# Mutating a nanobody against an AtuA-like ferredoxin-fold protein

Target, an AtuA-like ferredoxin-fold domain-containing protein from Pseudomonadota (possibly a single domain of it): MRGLAARRPPACAESGEDQEEVRLIALAWSRSGDKGNLSNIGLVARKAEWLPLLWSRVTPERVHAYFAHLVHGKVERFYLPGTASMNLLLHEALDGGGPSSMRLDPLGKGRGQMLLDMTVPVPRSVAAEVRRRS

Starting nanobody: QVQLVESGGGLVQPGGSLRLSCAASGFIFFVYGMSWVRQAPGEGFEWVSSIDPFELKFDGDSAKGRFTTSRDDAKNTLYLQMSNLQPEDTGVYYCATGGAYSDEDEYESWGQGTQVTVSS

Backbone model:
């Protein structure tokens, strides 16, 4: 039986290609849930080849800044290539497990759906593909 | 340290049922996808089913209609409910973490397995 081993995400090469801002909803879909004061957000890449890009852009620092008024602890992230996804774990999240989290959006929009509005820079070629798919 | 401990295997007659459990420790269970994998005698590993952190389920051909995977994140436990078992279901059943990676840790683990034997 093999011991614990995991595949590290590939480095996303820094490119001289021009960058263009797109919303995460163009690159991924999301799910979220809470356990106590922990919040778990899953991002599933719409194309498996975009997962490394998502990983390089959706950093703990960027997510913490985006949710600065809600998250008082650290943000961890997990690379899940088998399902073309990544997960974020938000520590000490304000309203992280209660009905008040759902009251931030009366229509039931969770933190995963909120995160999809965050913009990230992507290479121009990726932005062009995003526009073709819309 | 990551530990995965399967239990609930045993000897059962064809058509019978078993419920397997996998107790997990040493990692943040509820952020990982989990899988059941089996190995029949003299065969390679066969994927049985998976469940993601949000309880979305994926079944292999052998599991469809007969096996149900579930998880209890409060108890850090993965389950496989098996019904209508047949002799070809005989094998060692393993629970495994999906190939997950964090900035601080690397994970890919298998338990020791639990034997399921289906014979009259």
């Amino acid at each position: 039986m093999r011991g614990l081993a995991a595949r590290r995400p590939p480095a996303c090469a820094e490119s001289g290609e021009d960058q263009e801002e797109v919303r995460l909803i163009a690159l991924a879909w999301s799910r979220s849930g809470d356990k106590g004061n922990l919040s778990n957000i899953g991002l599933v890449a719409r194309k498996a080849e975009w997962l490394p890009l998502l990983w390089s852009r959706v950093t703990p620092e960027r997510v913490h800044a985006y949710f600065a008024h809600l998250v008082h602890g650290k943000v961890e992230r997990f690379y899940l290539p088998g399902t073309a996804s990544m997960n974020l774990l938000l520590h000490e999240a304000l309203d992280g497990g209660g009905p008040s989290s759902m009251r931030l959006d009366p229509l039931g929009k969770g933190r995963g759906q909120m995160l999809l509005d965050m913009t990230v820079p992507v290479p121009r070629s990726v932005a062009a593909e995003v526009r073709r798919r819309s | 340290q990551v530990q995965l401990v399967e239990s609930g295997g045993g000897l059962v007659q064809p058509g019978g049922s078993l419920r397997l459990s996998c107790a997990a420790s040493g990692f943040i269970f509820f952020v990982y996808g989990m899988s059941w994998v089996r190995q029949a005698p003299g065969e390679g590993f066969e994927w049985v089913s998976s469940i993601d952190p949000f309880e979305l389920k994926f079944d292999g051909d052998s599991a469809k209609g007969r096996f149900t995977t579930s998880r209890d994140d409060a108890k850090n436990t993965l389950y496989l409910q098996m019904s209508n078992l047949q002799p070809e279901d005989t094998g060692v059943y393993y629970c495994a973490t999906g190939g997950a990676y964090s900035d601080e840790d690397e994970y890919e683990s298998w338990g020791q397995g639990t034997q399921v034997t289906v014979s009259s």

The site combined the target's β-strands with its arginine-rich N-terminal segment. Nanobody CDR1 lay against target K35, L38, N40, F78 and L89, with F54 of CDR2 nearby. CDR3 reached the target's E76–Y79 strand and formed salt bridges with its R2, R8 and R77. All structures and binding effects here came from computation, not measurement.

## Step 1: F54→D/D103→N

The mutations F54→D in CDR2 and D103→N in CDR3 ranked worse than the start, which remained the working design. F54 had rested on target R31, S32, N40 and G42, and D103 had formed a salt bridge with target R77. The variant could not be placed reliably, so its contacts were unknown. Losing either the broad aromatic surface or the negative charge could have been responsible.

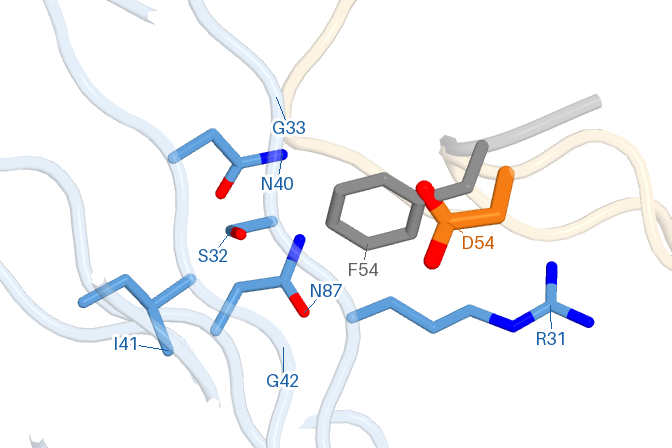
F54→D beside target R31, S32, N40 and G42, with the old side chain gray, the new one orange and target residues blue. The close-ups each come from a single predicted structure, whose polar contacts are dashed; the text counts only contacts that most of the models share.

## Step 2: E106→D/E108→I

Changing CDR3 by E106→D/E108→I was predicted to impair binding, and the pair was dropped. Nanobody E106 had paired with target R8, and E108 with target R2. No dependable model of the new complex emerged. Aspartate has a shorter reach than glutamate and isoleucine is uncharged, so the hold on these arginines may have loosened.

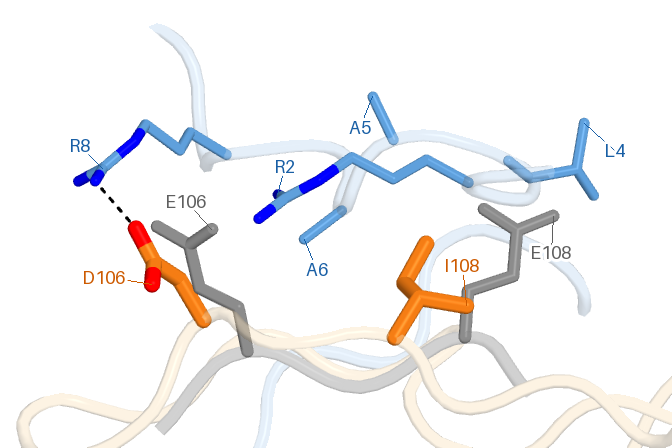
E106→D/E108→I near target R2, A5, A6 and R8.

## Step 3: D52→N/G98→E

With D52→N in CDR2 and G98→E in CDR3, the nanobody ranked better and became the working design. Neither old residue had touched the target consistently. N52 now lay against target T83 and hydrogen-bonded to S85, while E98 met target P81 and hydrogen-bonded to the backbone of G82.

The nanobody also shifted, bringing its S50, L56 and F58 onto target G82, V44 and A84, respectively. It gave up backbone hydrogen bonds from F30 to target N40 and from Y101 to target Y79, along with the contact of S102 with target F78. Engaging the target's P81–A84 loop apparently outweighed these losses, though neither mutation was tested alone.

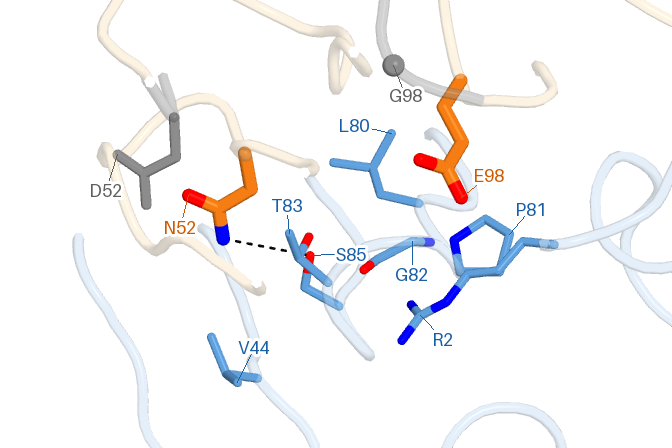
D52→N/G98→E with target P81, G82, T83 and S85.

## Step 4: F54→Y/E98→Y

The double tyrosine variant F54→Y/E98→Y ranked far worse than the working design and was discarded. In CDR2, F54 had covered target R31, S32 and N40–G42, where an added hydroxyl might not fit. In CDR3, tyrosine replaced the glutamate that had bonded to target G82. Both explanations remained tentative because the variant's position on the target was uncertain.

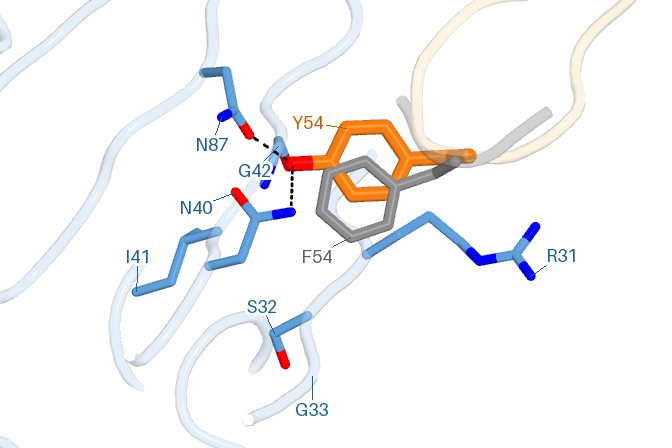
F54→Y among target R31, S32, N40, I41 and G42.

## Step 5: F30→I/F58→Y

F30→I in CDR1, combined with F58→Y in CDR2, ranked worse and was not kept. F30 had contacted target K35, N40 and L89, and F58 had leaned on target T83 and A84. The prediction gave no trustworthy arrangement to compare. A branched side chain may have replaced the first ring poorly, or a hydroxyl may have disturbed the second.

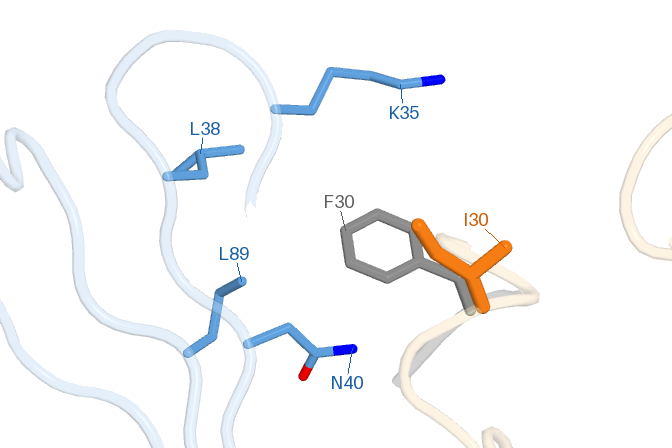
F30→I next to target K35, L38, N40 and L89.

## Step 6: V31→Y/P53→Y

Introducing V31→Y in CDR1 and P53→Y in CDR2 was predicted to impair binding severely, so the working design stood. V31 had nestled against target F78 and L89, with a backbone hydrogen bond to N87, and P53 had touched target L80. Bulky rings plausibly crowded these positions, and losing proline may have reshaped CDR2, but no reliable complex was available to check this.

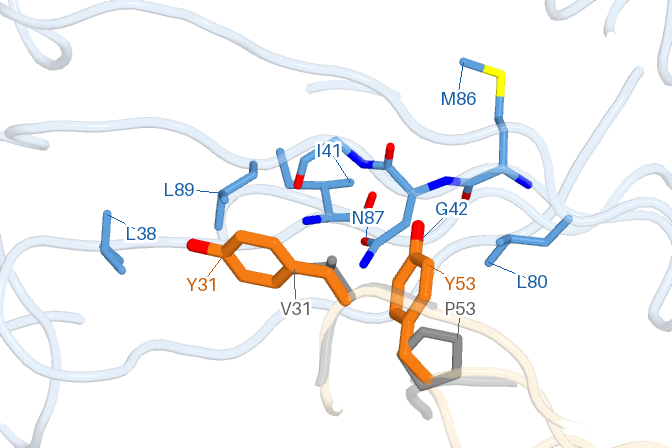
V31→Y/P53→Y overlaid on the earlier design's pose, near target L80, N87 and L89.

## Step 7: E55→G/A100→S

The pair E55→G/A100→S ranked better and was carried forward. Position 55 in CDR2 made no lasting target contact before or after. In CDR3, A100 had touched target P9 and shared a backbone hydrogen bond with Y79. S100 only grazed target F78, and the bond to Y79 passed to nanobody G99. These contacts did not explain the gain, although glycine may have eased a turn in CDR2.

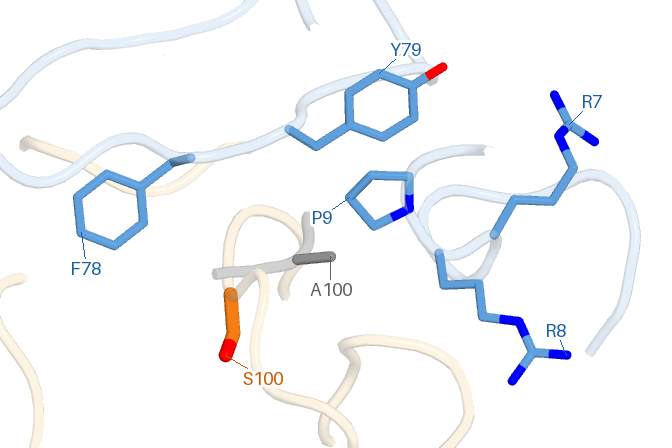
A100→S with target P9, F78 and Y79.

## Step 8: Y32→F/S102→D

Combining Y32→F in CDR1 with S102→D in CDR3 gave a variant that ranked far worse and was set aside. F32 lay on target F78 just as tyrosine had, and D102 gained a salt bridge with target R77 where serine had made no stable contact. Nanobody G99, however, lost its backbone bond to target Y79. That loss or the missing tyrosine hydroxyl may have outweighed the new charge pair.

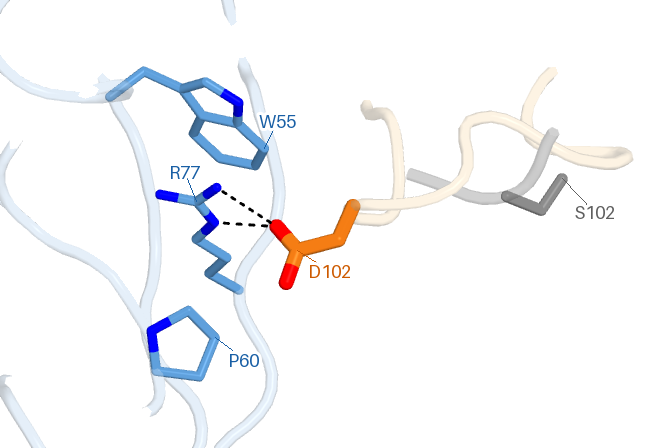
S102→D near target W55, P60 and R77, with the old binder overlaid on the new pose.

## Step 9: L56→F/S102→D

L56→F in CDR2 together with S102→D in CDR3 was predicted to improve binding, and both entered the working design. L56 had touched target V44, whereas the larger F56 spanned V44 and T83. The previously unengaged position 102 now held target R77 through a salt bridge and a bond between backbones.

Nanobody F30 gained a backbone hydrogen bond to target N87 and contact with L89, and nanobody F54 also reached N87. Contacts from S50 to target G82 and from W110 to target L4 disappeared. G99 again lost its bond to target Y79, though S100 made one in this design. Since D102 was tolerated here, Y32→F became the likelier cause of the result in step 8.

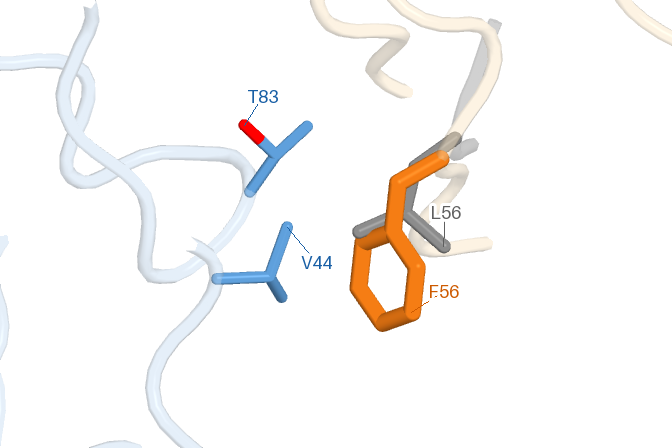
L56→F beside target V44 and T83.

## Step 10: Y32→F/E106→Y

The variant carrying Y32→F/E106→Y ranked far worse and was dropped. F32 again preserved the contact with target F78. In CDR3, E106 had by now paired with target R7, and tyrosine traded that salt bridge for packing against R7, R8 and P81, while nanobody E98 lost its contact with P81. The missing charge may have mattered, but another large setback with F32 also suggested a role for the Y32 hydroxyl that the contacts did not reveal.

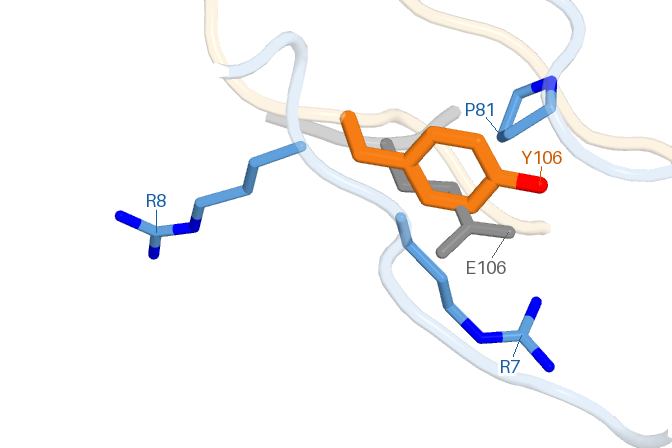
E106→Y with target R7, R8 and P81.

## Step 11: Y32→V/D102→W

Y32→V/D102→W was predicted to impair binding greatly, and neither mutation was retained. V32 lost target F78 and only brushed L80. W102 spread over target W55, P60 and R77, but without aspartate's salt bridge or backbone bond. Nanobody F30 also left target L89 and moved its backbone bond from N87 to N40. The added bulk seemingly could not make up for the lost aromatic and polar contacts.

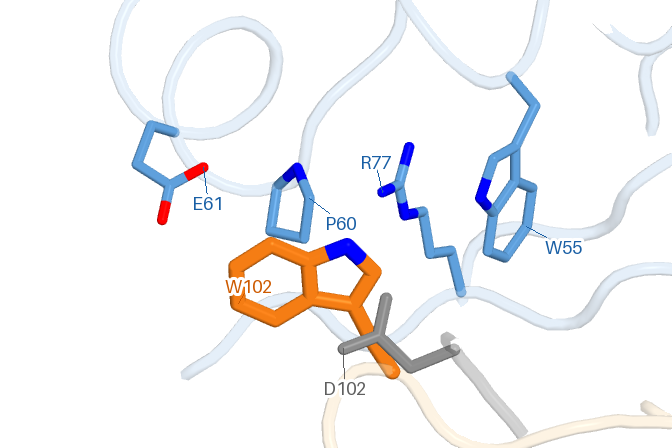
D102→W near target W55, P60, E61 and R77.

## Step 12: F30→G/Y32→D

With F30→G/Y32→D in CDR1, the nanobody ranked far worse, leaving the working design unchanged. G30 had no side chain to cover target K35 and L89, and its backbone bonded to N40 instead of N87. D32 gave up target F78 and scarcely reached L80, while nanobody Y101 lost its hold on target E76. Removing the rings probably left the hydrophobic surface of these strands poorly covered.

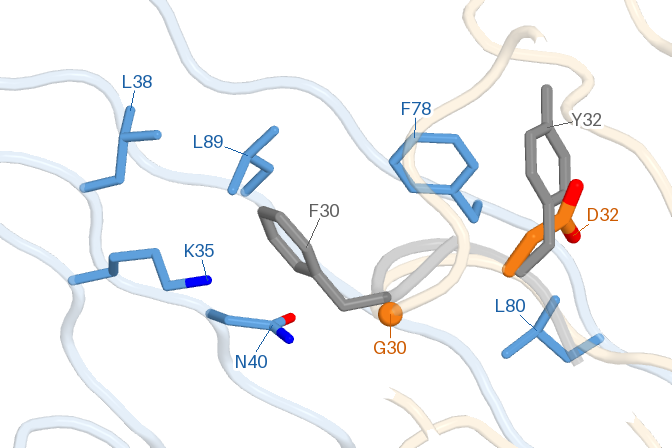
F30→G/Y32→D with target K35, N40, F78, L80 and L89.

## Step 13: I51→A/G99→Y

Pairing I51→A in CDR2 with G99→Y in CDR3 was predicted to impair binding sharply, and the variant was discarded. Position 51 skimmed target T83 either way. G99 had lightly touched target Y79–P81, whereas tyrosine found no consistent partner. Nanobody F30, P53 and F54 lost contacts with target N87, L80 and S32, respectively. This suggested an indirect effect, perhaps because I51 supported CDR2 or glycine allowed CDR3 its shape.

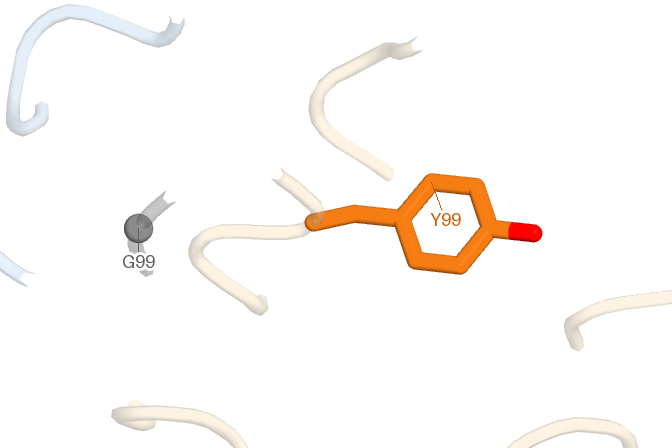
G99→Y with the old binder overlaid on the new pose and no target residue near enough to draw.

## Step 14: F56→L/F58→L

The CDR2 mutations F56→L/F58→L ranked far worse and were not adopted. L56 kept target V44 but lost T83, and L58 kept target T83 but lost A84. The backbone bond from nanobody F30 to target N87 also disappeared. Leucine is hydrophobic too, so the reach and flat shape of one or both rings probably mattered.

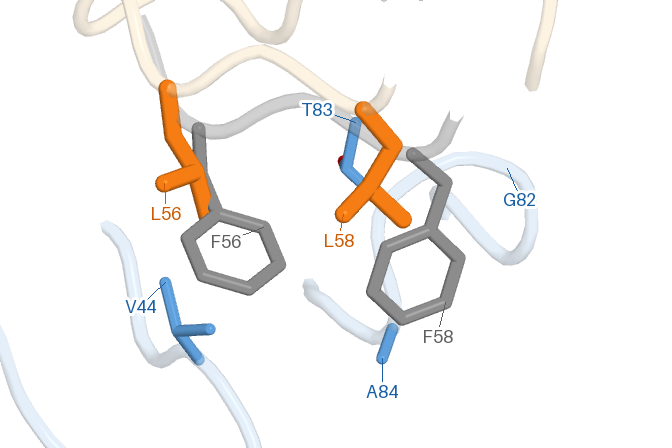
F56→L/F58→L beside target V44, T83 and A84.

## Step 15: Y32→L/N52→L

Y32→L in CDR1 with N52→L in CDR2 ranked far worse, and the working design was kept. L32 still touched target F78, and L52 still touched target T83 but could not reproduce asparagine's hydrogen bond to S85. Nanobody F30 slipped from target N87 and L89 toward N40, and P53 left target L80. The lost amide, the lost tyrosine or both could have accounted for the result.

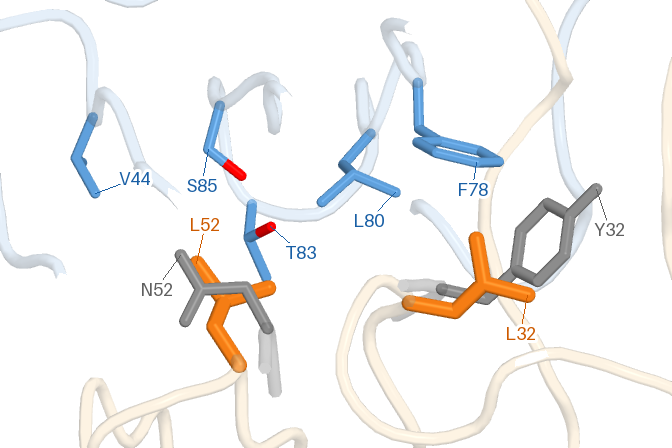
Y32→L/N52→L with target F78, L80, T83 and S85.

## The final design

The best design came from step 9 and carried D52→N/E55→G/L56→F/G98→E/A100→S/S102→D. It ranked far better than the start, and its interface was predicted with confidence.

Final nanobody: QVQLVESGGGLVQPGGSLRLSCAASGFIFFVYGMSWVRQAPGEGFEWVSSINPFGFKFDGDSAKGRFTTSRDDAKNTLYLQMSNLQPEDTGVYYCATEGSYDDEDEYESWGQGTQVTVSS

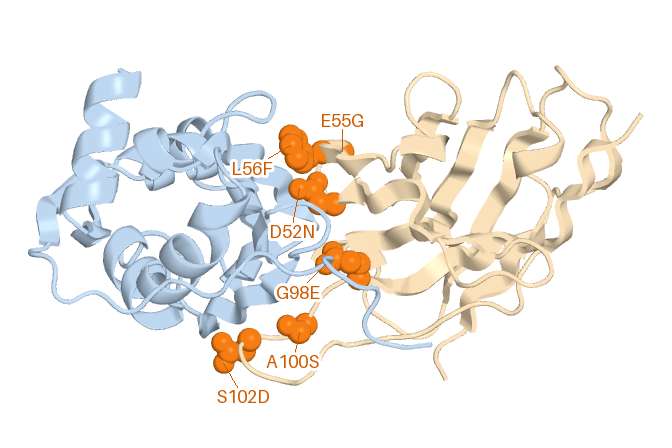
The whole final complex, with the target pale blue, the nanobody pale orange and side chains that differ from the start as orange spheres.

## What this target wants from a binder

The predictions favored aromatic cover over the target's strands and adjoining loop: nanobody F30 on target K35 and L89, Y32 on F78, F54 on R31, S32 and N40–G42, and F56 and F58 across V44, T83 and A84. The compact V31 and P53 fitted among these rings.

The favored polar contacts ran from nanobody N52 to target S85 and from E98 to the backbone of target G82, with CDR3 also bonding to the backbone of target R77 and Y79. Acidic side chains suited the target's arginines, with D102 and D103 at R77 and E106 at R7.

The predictions disfavored variants that shrank the aromatic residues, removed the acids facing those arginines, or put tyrosine at nanobody positions 31, 53, 54, 58, 98 or 99. Every variant that replaced Y32 ranked far worse, even with phenylalanine. Because mutations always came in pairs, each single-position preference remained an inference.